A tyrosine sits in a loop of this target, a DUF7661 domain-containing protein from Gammaproteobacteria, where two helices of an 84-residue minibinder reach it at once. Every structure and outcome described here is a computed prediction, and none comes from a measurement.

Target sequence: MRLFFNVFGNKMSVERKGEEWLLYQESDTSIRRRVYDIYIPSDIDCDQLAQYLADMYHENATERFSSVEKIKP

Starting binder: SNLLEHTAEEMMRILRKNGLENGARDVEEAKEELKRARASGDPERIEIARRRLRRAYKKYGVIVNLIKEGKPEAVAEALRALNQ

Predicted structure:
Amino acid sequence: MRLFFNVFGNKMSVERKGEEWLLYQESDTSIRRRVYDIYIPSDIDCDQLAQYLADMYHENATERFSSVEKIKP
Amino acid sequence: SNLLEHTAEEMMRILRKNGLENGARDVEEAKEELKRARASGDPERIEIARRRLRRAYKKYGVIVNLIKEGKPEAVAEALRALNQ
């Protein structure tokens, strides 16, 4: 299962693999890249992921992009 | 209920389980400062403490992810980069 997010203007995805959440940097033109410097605890629910990413990337917020939104693939 | 503090507790547990006591202590200290800052009610102190905690997460996040994914060679390299 993969969920997609607009993280302050940056498209990312979170994939459930086994009991772990894997975070990726998405690209429209190339292969997605694993993001390793953000750990997502395994017990975070799907409904909490947008808020979690907002907390972890808070410094990236801008006037144009002030929140993290779940988006279509 | 607080995703930042919950994450700190999970990272401390993983780091300690894997013998990384200095890393676990760094995360713990940042978490404890956030608790103190919240108790003070000072919005600036709270934001500084949140930023400190996020920095600790990024410092140890690579190592924690590599441990959870069972990549021991990459963990050793990441530890050398952190000078631990």
């Amino acid at each position: 299962m993969r969920l997609f997010f607009n993280v302050f203007g940056n498209k990312m995805s979170v994939e459930r693999k086994g009991e772990e959440w894997l975070l990726y940097q998405e690209s429209d033109t190339s292969i997605r890249r694993r993001v390793y410097d953000i750990y997502i605890p395994s017990d975070i629910d799907c409904d909490q992921l947008a808020q979690y990413l907002a907390d972890m990337y808070h410094e990236n917020a801008t006037e144009r992009f002030s929140s993290v939104e779940k988006i279509k693939p | 209920s607080n995703l930042l503090e919950h994450t700190a507790e999970e990272m401390m547990r993983i780091l300690r389980k894997n013998g990384l006591e200095n890393g676990a202590r760094d995360v713990e200290e940042a978490k404890e400062e956030l608790k103190r800052a919240r108790a003070s009610g000072d919005p600036e102190r709270i934001e500084i403490a949140r930023r400190r905690l996020r920095r600790a997460y990024k410092k140890y996040g690579v190592i924690v992810n590599l441990i959870k994914e069972g990549k021991p060679e990459a963990v050793a390299e990441a530890l050398r980069a952190l000078n631990q």

That tyrosine is Tyr39. Its loop also holds Tyr36, Pro41 and Asp43, and a helical stretch of the target adds Tyr52, Asp55 and Met56. The binder meets this surface with helices 1 and 3. Each step below makes one or two replacements in the template, meaning the best design so far.

## Step 1: E47G+K68M

On binder helix 3, Glu47 grazes target His58, and Lys68 forms a salt bridge with target Glu20. What does E47G+K68M do to the bound state?

Result: Its predicted stability is about the same, so the template stays. Gly47 has no steady contact, while Met68 lies against target Glu20 and Tyr39. The salt bridge may be dispensable, or the new packing may compensate.

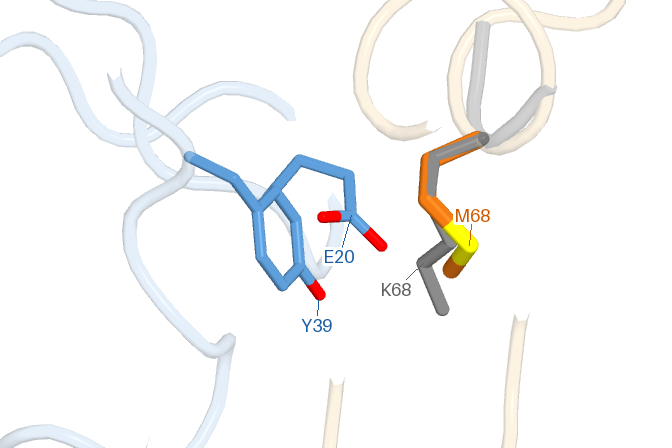
K68M, with the old side chain in gray, the new one in orange, and target Glu20 and Tyr39 in blue. Only one of the repeated predictions is pictured each time, with dashes for its possible hydrogen bonds; the text follows the consensus of the predictions, so the two can differ.

## Step 2: K68E

Were the binder to carry K68E, reversing the charge that pairs with target Glu20, how would it fare?

Result: Likely on par with the template, which is kept. Glu68 only brushes target Glu20 and Tyr39, so the original charge pair probably contributes little.

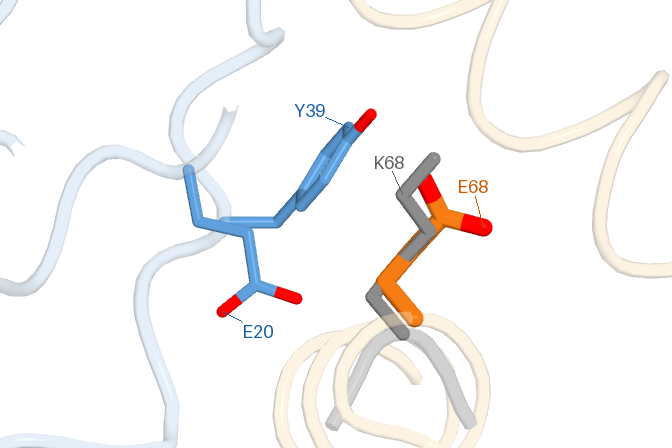
K68E beside target Glu20 and Tyr39.

## Step 3: T7I

Thr7, on binder helix 1, rests against target Pro41 and Tyr52. How would T7I change the interaction?

Result: It is predicted to weaken it. Ile7 keeps both partners, but binder His6 loses its packing against target Pro41 and Asp43. The larger side chain may nudge the helix out of place.

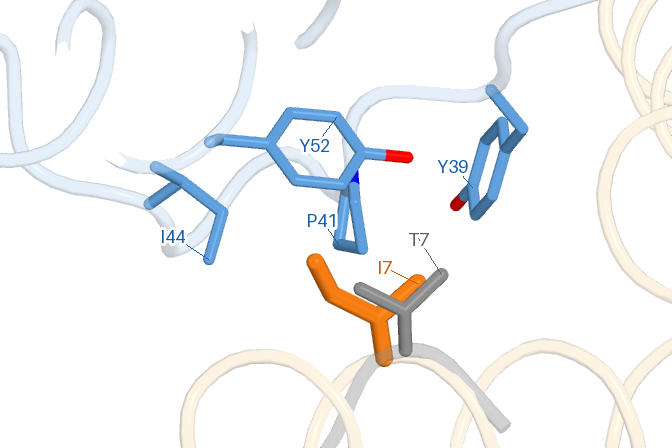
T7I among target Tyr39, Pro41, Ile44 and Tyr52.

## Step 4: H6F+E47Q

Binder His6 touches target Pro41 and hydrogen-bonds to Asp43, while binder Glu47 skims target His58. Should H6F+E47Q bind worse than the template?

Result: Yes, it is predicted to bind worse. Phe6 meets target Pro41, Asp43 and Ile44 but cannot make the hydrogen bond, and Gln47 has no lasting contact. Losing that bond is a plausible cause, though the two replacements are not separated.

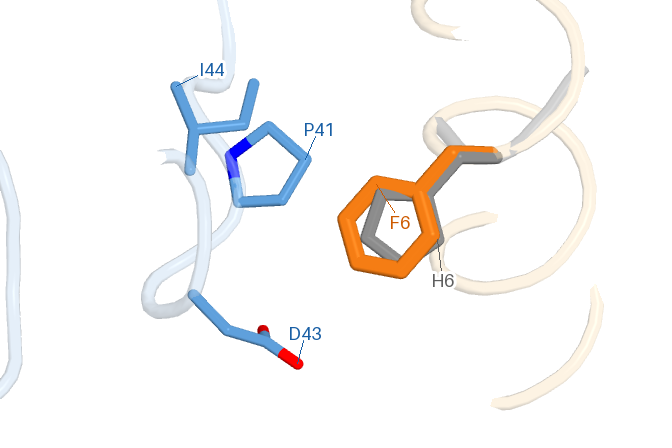
H6F next to target Pro41, Asp43 and Ile44.

## Step 5: T7Q

T7Q puts a longer polar side chain where binder Thr7 meets target Pro41 and Tyr52. What is its impact on the bound state?

Result: The modelled bound state is greatly destabilised. Gln7 touches the same residues, so the contacts alone do not explain the drop. Since isoleucine also fares poorly, this spot may suit a side chain as compact as threonine.

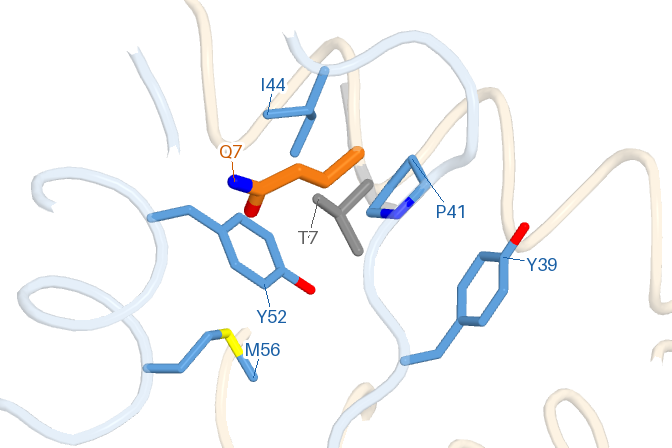
T7Q with target Pro41, Tyr52 and their neighbours.

## Step 6: E10M+Y57R

Binder Glu10, on helix 1, just reaches target Pro41, and binder Tyr57, on helix 3, leans on target Met56. How would a binder carrying E10M+Y57R fare?

Result: Likely far worse than the template. No reliable binding arrangement emerges, so there are no new contacts to read. A charged arginine may be unwelcome beside the nonpolar methionine, but either replacement could be responsible.

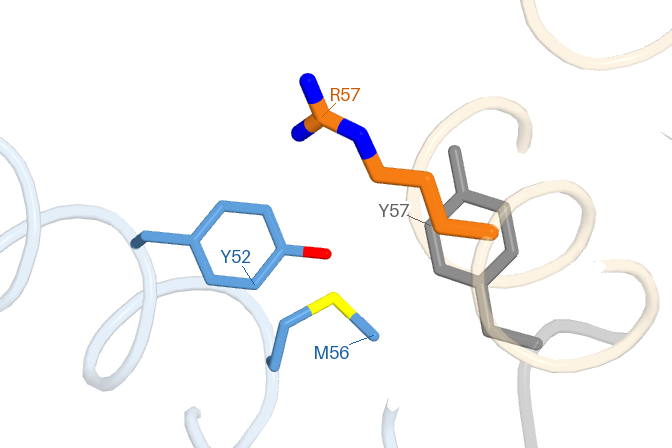
Y57R near target Tyr52 and Met56.

## Step 7: L3T+H6D

Binder Leu3 lies against target Gln51 and Tyr52, and binder His6 against target Pro41 and Asp43. How would L3T+H6D alter the interaction?

Result: It is predicted to weaken it sharply. Thr3 keeps target Tyr52 and hydrogen-bonds to Asp55, but Asp6 makes no stable contact, and binder Leu4 loses its hold on Asp55. Reduced nonpolar bulk and repulsion from target Asp43 could both contribute.

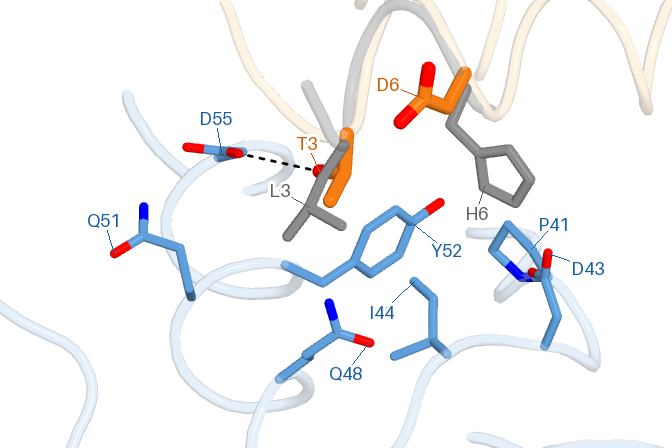
L3T+H6D facing target residues including Asp43, Gln51, Tyr52 and Asp55.

## Step 8: L4K

Leu4, early in binder helix 1, sits against target Asp55. Should the L4K variant bind worse than the template?

Result: Yes, far worse, according to the prediction. Lysine might seem a natural partner for aspartate, yet the binder finds no dependable placement. Leucine's nonpolar bulk may help seat the helix, though no new contacts are available to confirm this.

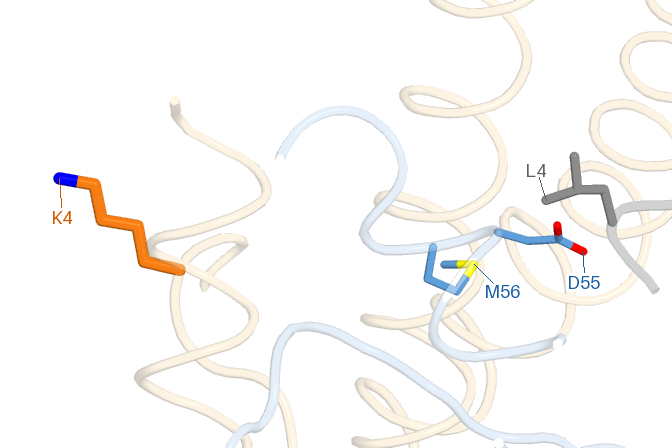
L4K, laid onto the earlier design's pose, with target Asp55 and Met56.

## Step 9: G61I+E69V

On binder helix 3, Gly61 lightly touches target Tyr36 and Asp37, and Glu69 forms a salt bridge with target Arg34. How does G61I+E69V affect the bound state?

Result: It is predicted to be strongly destabilised, and the binder's position becomes uncertain. Isoleucine may crowd the target loop, and valine cannot keep the salt bridge. Their shares of the damage are unknown.

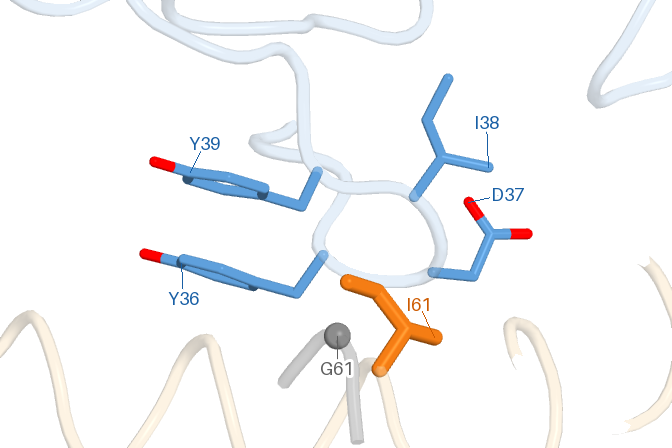
G61I against target Tyr36, Asp37, Ile38 and Tyr39.

## Step 10: N2D+V62A

Binder Asn2 has no steady partner. Binder Val62 touches target Tyr36 and Asp37, and its backbone hydrogen-bonds to that of Tyr36. Were the binder to carry N2D+V62A, how would it compare?

Result: Likely level with the template, which stays. Asp2 remains unengaged, and Ala62 gives up Asp37 but keeps its packing and bond with Tyr36. A backbone bond needs no particular side chain, which may explain the tolerance.

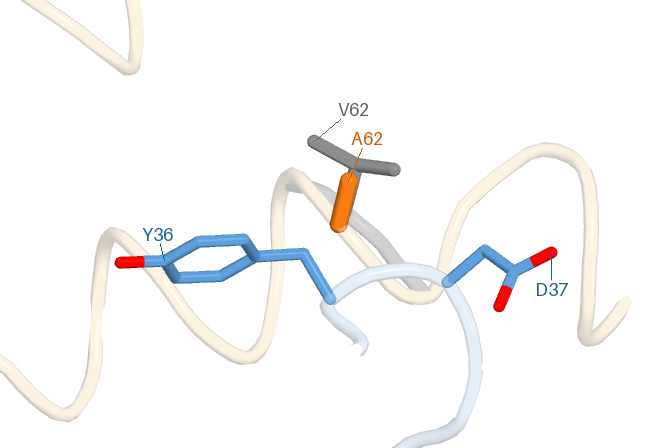
V62A beside target Tyr36 and Asp37.

## Step 11: E10V+L66F

Binder Glu10 makes glancing contact with target Pro41, and Leu66, on binder helix 3, rests on target Tyr36. How would E10V+L66F change the interaction?

Result: It is predicted to strengthen it, and this design becomes the template. Val10 settles onto Pro41 as binder His6 leaves it, and Phe66 lies against Tyr36. Valine plausibly suits the nonpolar proline ring, and phenylalanine the aromatic tyrosine, but neither can take the credit alone.

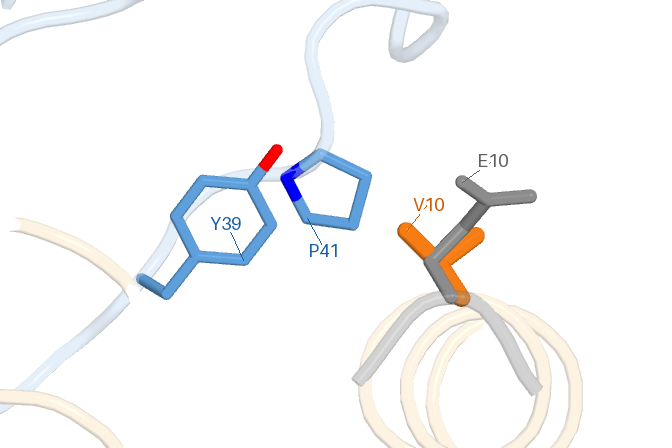
E10V with target Tyr39 and Pro41.

## Step 12: L3W

Binder Leu3 contacts target Gln51 and Tyr52 from the start of helix 1. Should L3W bind worse than the new template?

Result: Yes, its computed binding is worse. Trp3 reaches further, adding target Ile44, Gln48 and Asp55, while binder Thr7 trades its packing against Tyr52 for a hydrogen bond. The large ring may shift the helix, so a wider footprint need not mean a better fit.

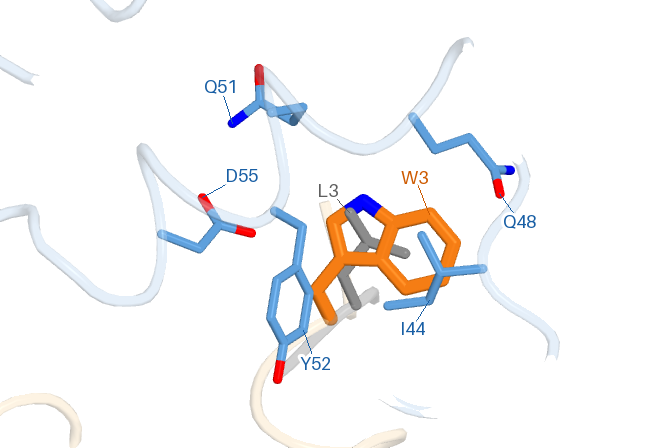
L3W among target Ile44, Gln48, Gln51, Tyr52 and Asp55.

## Step 13: Y57L

Binder Tyr57 presses against target Met56. How would you describe the effect of Y57L on the bound state?

Result: The modelled bound state is stabilised, and Y57L joins the template. Leu57 keeps the methionine contact. Elsewhere, binder Met11 reaches target Tyr39, binder Arg50 pairs with target Asp55, and binder Lys58 hydrogen-bonds to the Met56 backbone, although binder Arg51 loses its salt bridge to target Glu59. The smaller nonpolar side chain probably lets the helices settle closer.

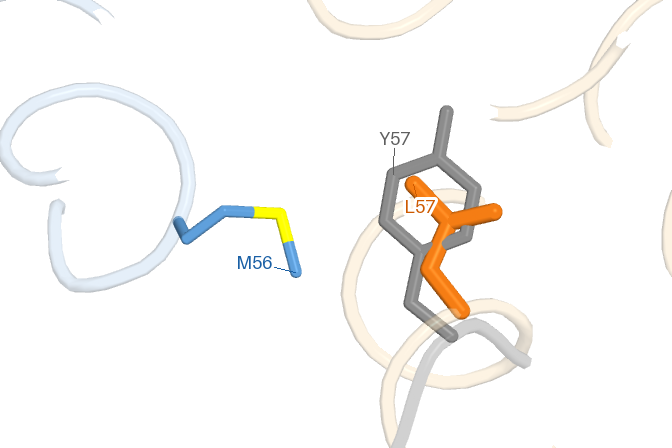
Y57L beside target Met56.

## Step 14: E44V+E47A

On binder helix 3, Glu44 has no regular target contact, and Glu47 now sits near the similarly charged target Glu59. How would the binder fare with E44V+E47A?

Result: Likely on par with the template, so neither replacement is kept. Val44 and Ala47 make no steady contact with the target, and any repulsion removed seems to have been minor.

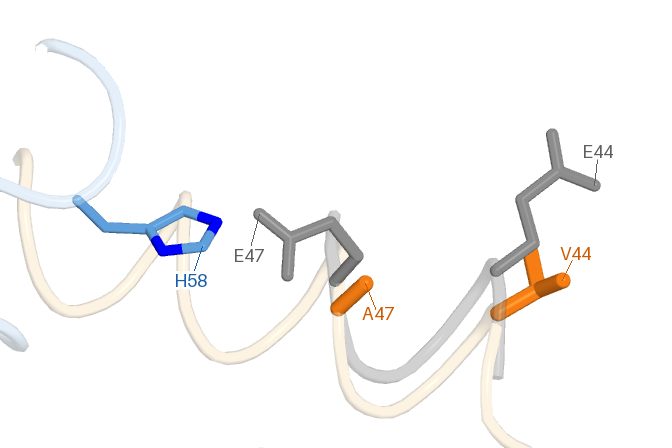
E44V+E47A with target His58.

## Step 15: L57W

Binder Leu57 lies against target Met56. What would L57W do to the interaction?

Result: It is expected to weaken it greatly. Trp57 still touches Met56, but the contacts that binder Met11, Arg50 and Lys58 gained in step 13 disappear. Leucine ahead of tyrosine, and tryptophan well behind leucine, suggests that bulk here props the surfaces apart.

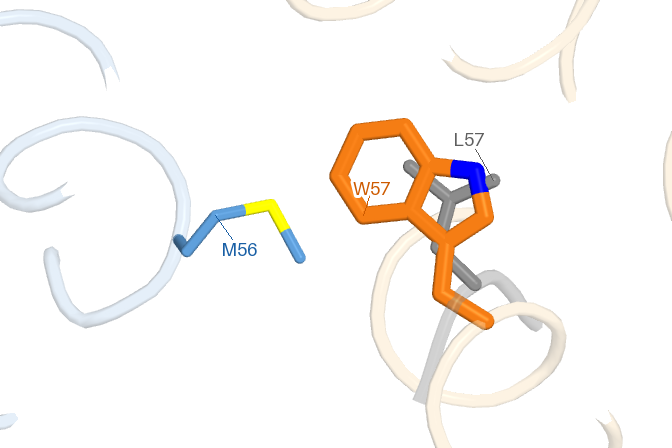
L57W next to target Met56.

## Step 16: V64I

Val64, on binder helix 3, touches target Tyr39. Should we expect V64I to bind worse than the template?

Result: No, predicted binding is about the same, and valine stays. Ile64 keeps the tyrosine contact while binder Lys68 loses it. There appears to be room for another carbon, but no reward for it.

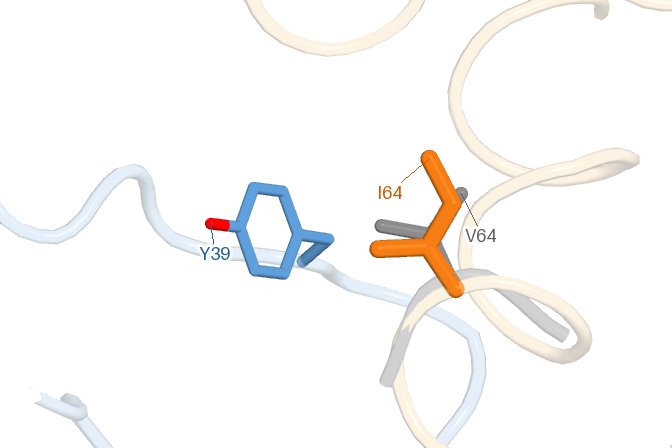
V64I against target Tyr39.

## Step 17: G61Y

Binder Gly61 skims target Tyr36, Asp37 and Tyr39. What impact does G61Y have on the bound state?

Result: The computed bound state is severely destabilised. Tyr61 meets target Asp37, Ile38 and Tyr39, but binder Leu4, Leu57 and Lys58 lose their packing against target Asp55, Met56 and Ile38, respectively. The ring probably acts as a wedge, as isoleucine may in step 9.

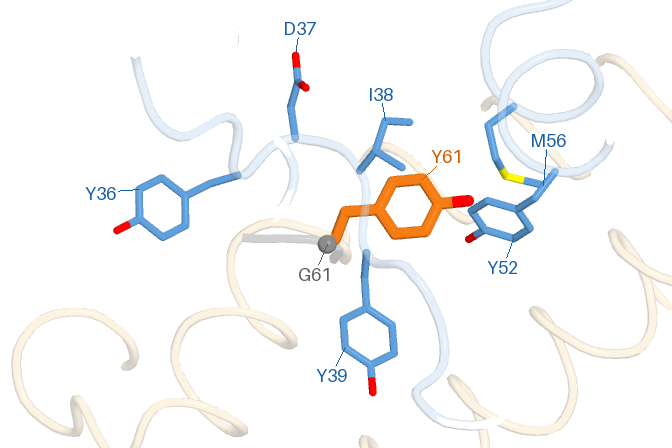
G61Y with target Tyr36 through Tyr39, Tyr52 and Met56.

## Step 18: K71W

Lys71, in a binder loop, hydrogen-bonds to target Tyr36 and lies near the positive target Arg34. Were the binder to carry K71W, how would it do?

Result: Likely about as well as the template, which is retained. Trp71 rests against Tyr36. The new packing and the relief of repulsion may offset the lost hydrogen bond.

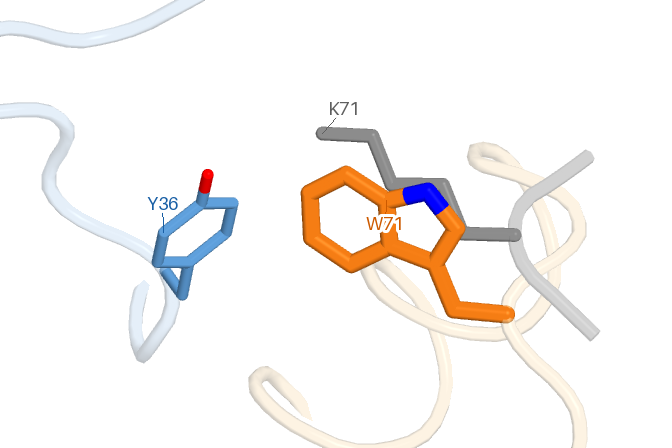
K71W beside target Tyr36.

## Step 19: G23A

Gly23, on binder helix 2, has no steady contact with the target. How would G23A change the interaction?

Result: It likely wouldn't, and the template stands. Alanine generally favors a helix more than glycine does, but Ala23 is also away from the interface, which probably explains the lack of effect.

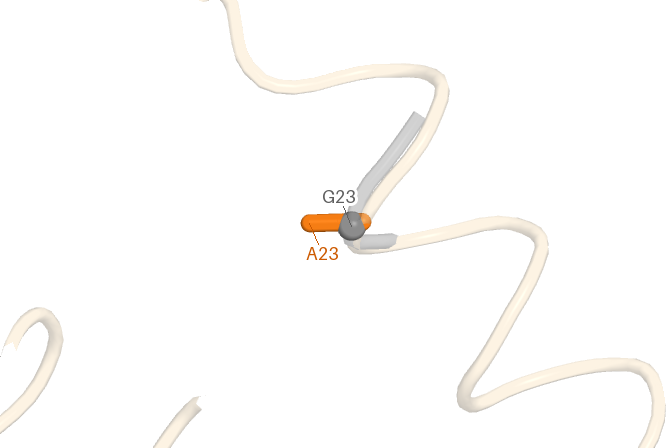
G23A, with no target residue close enough to be drawn.

## The best design

The best design carries E10V+L66F+Y57L, from steps 11 and 13. It is predicted to bind far better than the starting binder, and its interface is modelled with confidence.

Final binder: SNLLEHTAEVMMRILRKNGLENGARDVEEAKEELKRARASGDPERIEIARRRLRRALKKYGVIVNFIKEGKPEAVAEALRALNQ

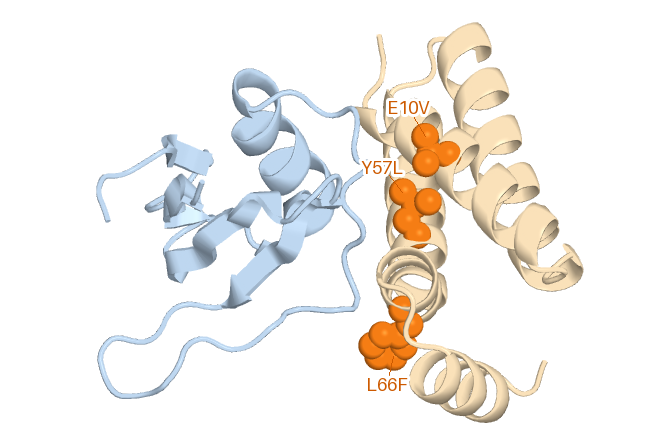
The whole final complex, with the target in pale blue, the binder in pale orange, and the side chains that differ from the start as orange spheres.

## What this target wants

On binder helix 1, the predictions favor modest side chains that fit closely: Leu3 against target Gln51 and Tyr52, Leu4 against target Asp55, and compact Thr7 against target Pro41 and Tyr52. Binder His6 offers a hydrogen bond to target Asp43 and seems worth keeping, though it is only ever replaced alongside another residue.

On helix 3, they favor a medium nonpolar residue, leucine, at position 57 facing target Met56, and glycine at 61 where the target loop passes close. That loop's backbone hydrogen-bonds to the binder's Asn65 and to the backbone of its Val62, while binder Met11, Ile14 and Val64 gather around target Tyr39. Binder Val10 and Phe66 are favored as a pair, giving target Pro41 and Tyr36 nonpolar partners.

The predictions argue against large rings at binder positions 3, 57 and 61, larger side chains at 7, and lysine at 4. Changing the charges at 44, 47, 68 and 71 appears to offer little. Above all, they favor side chains that cover the target's nonpolar patches while letting both helices lie close.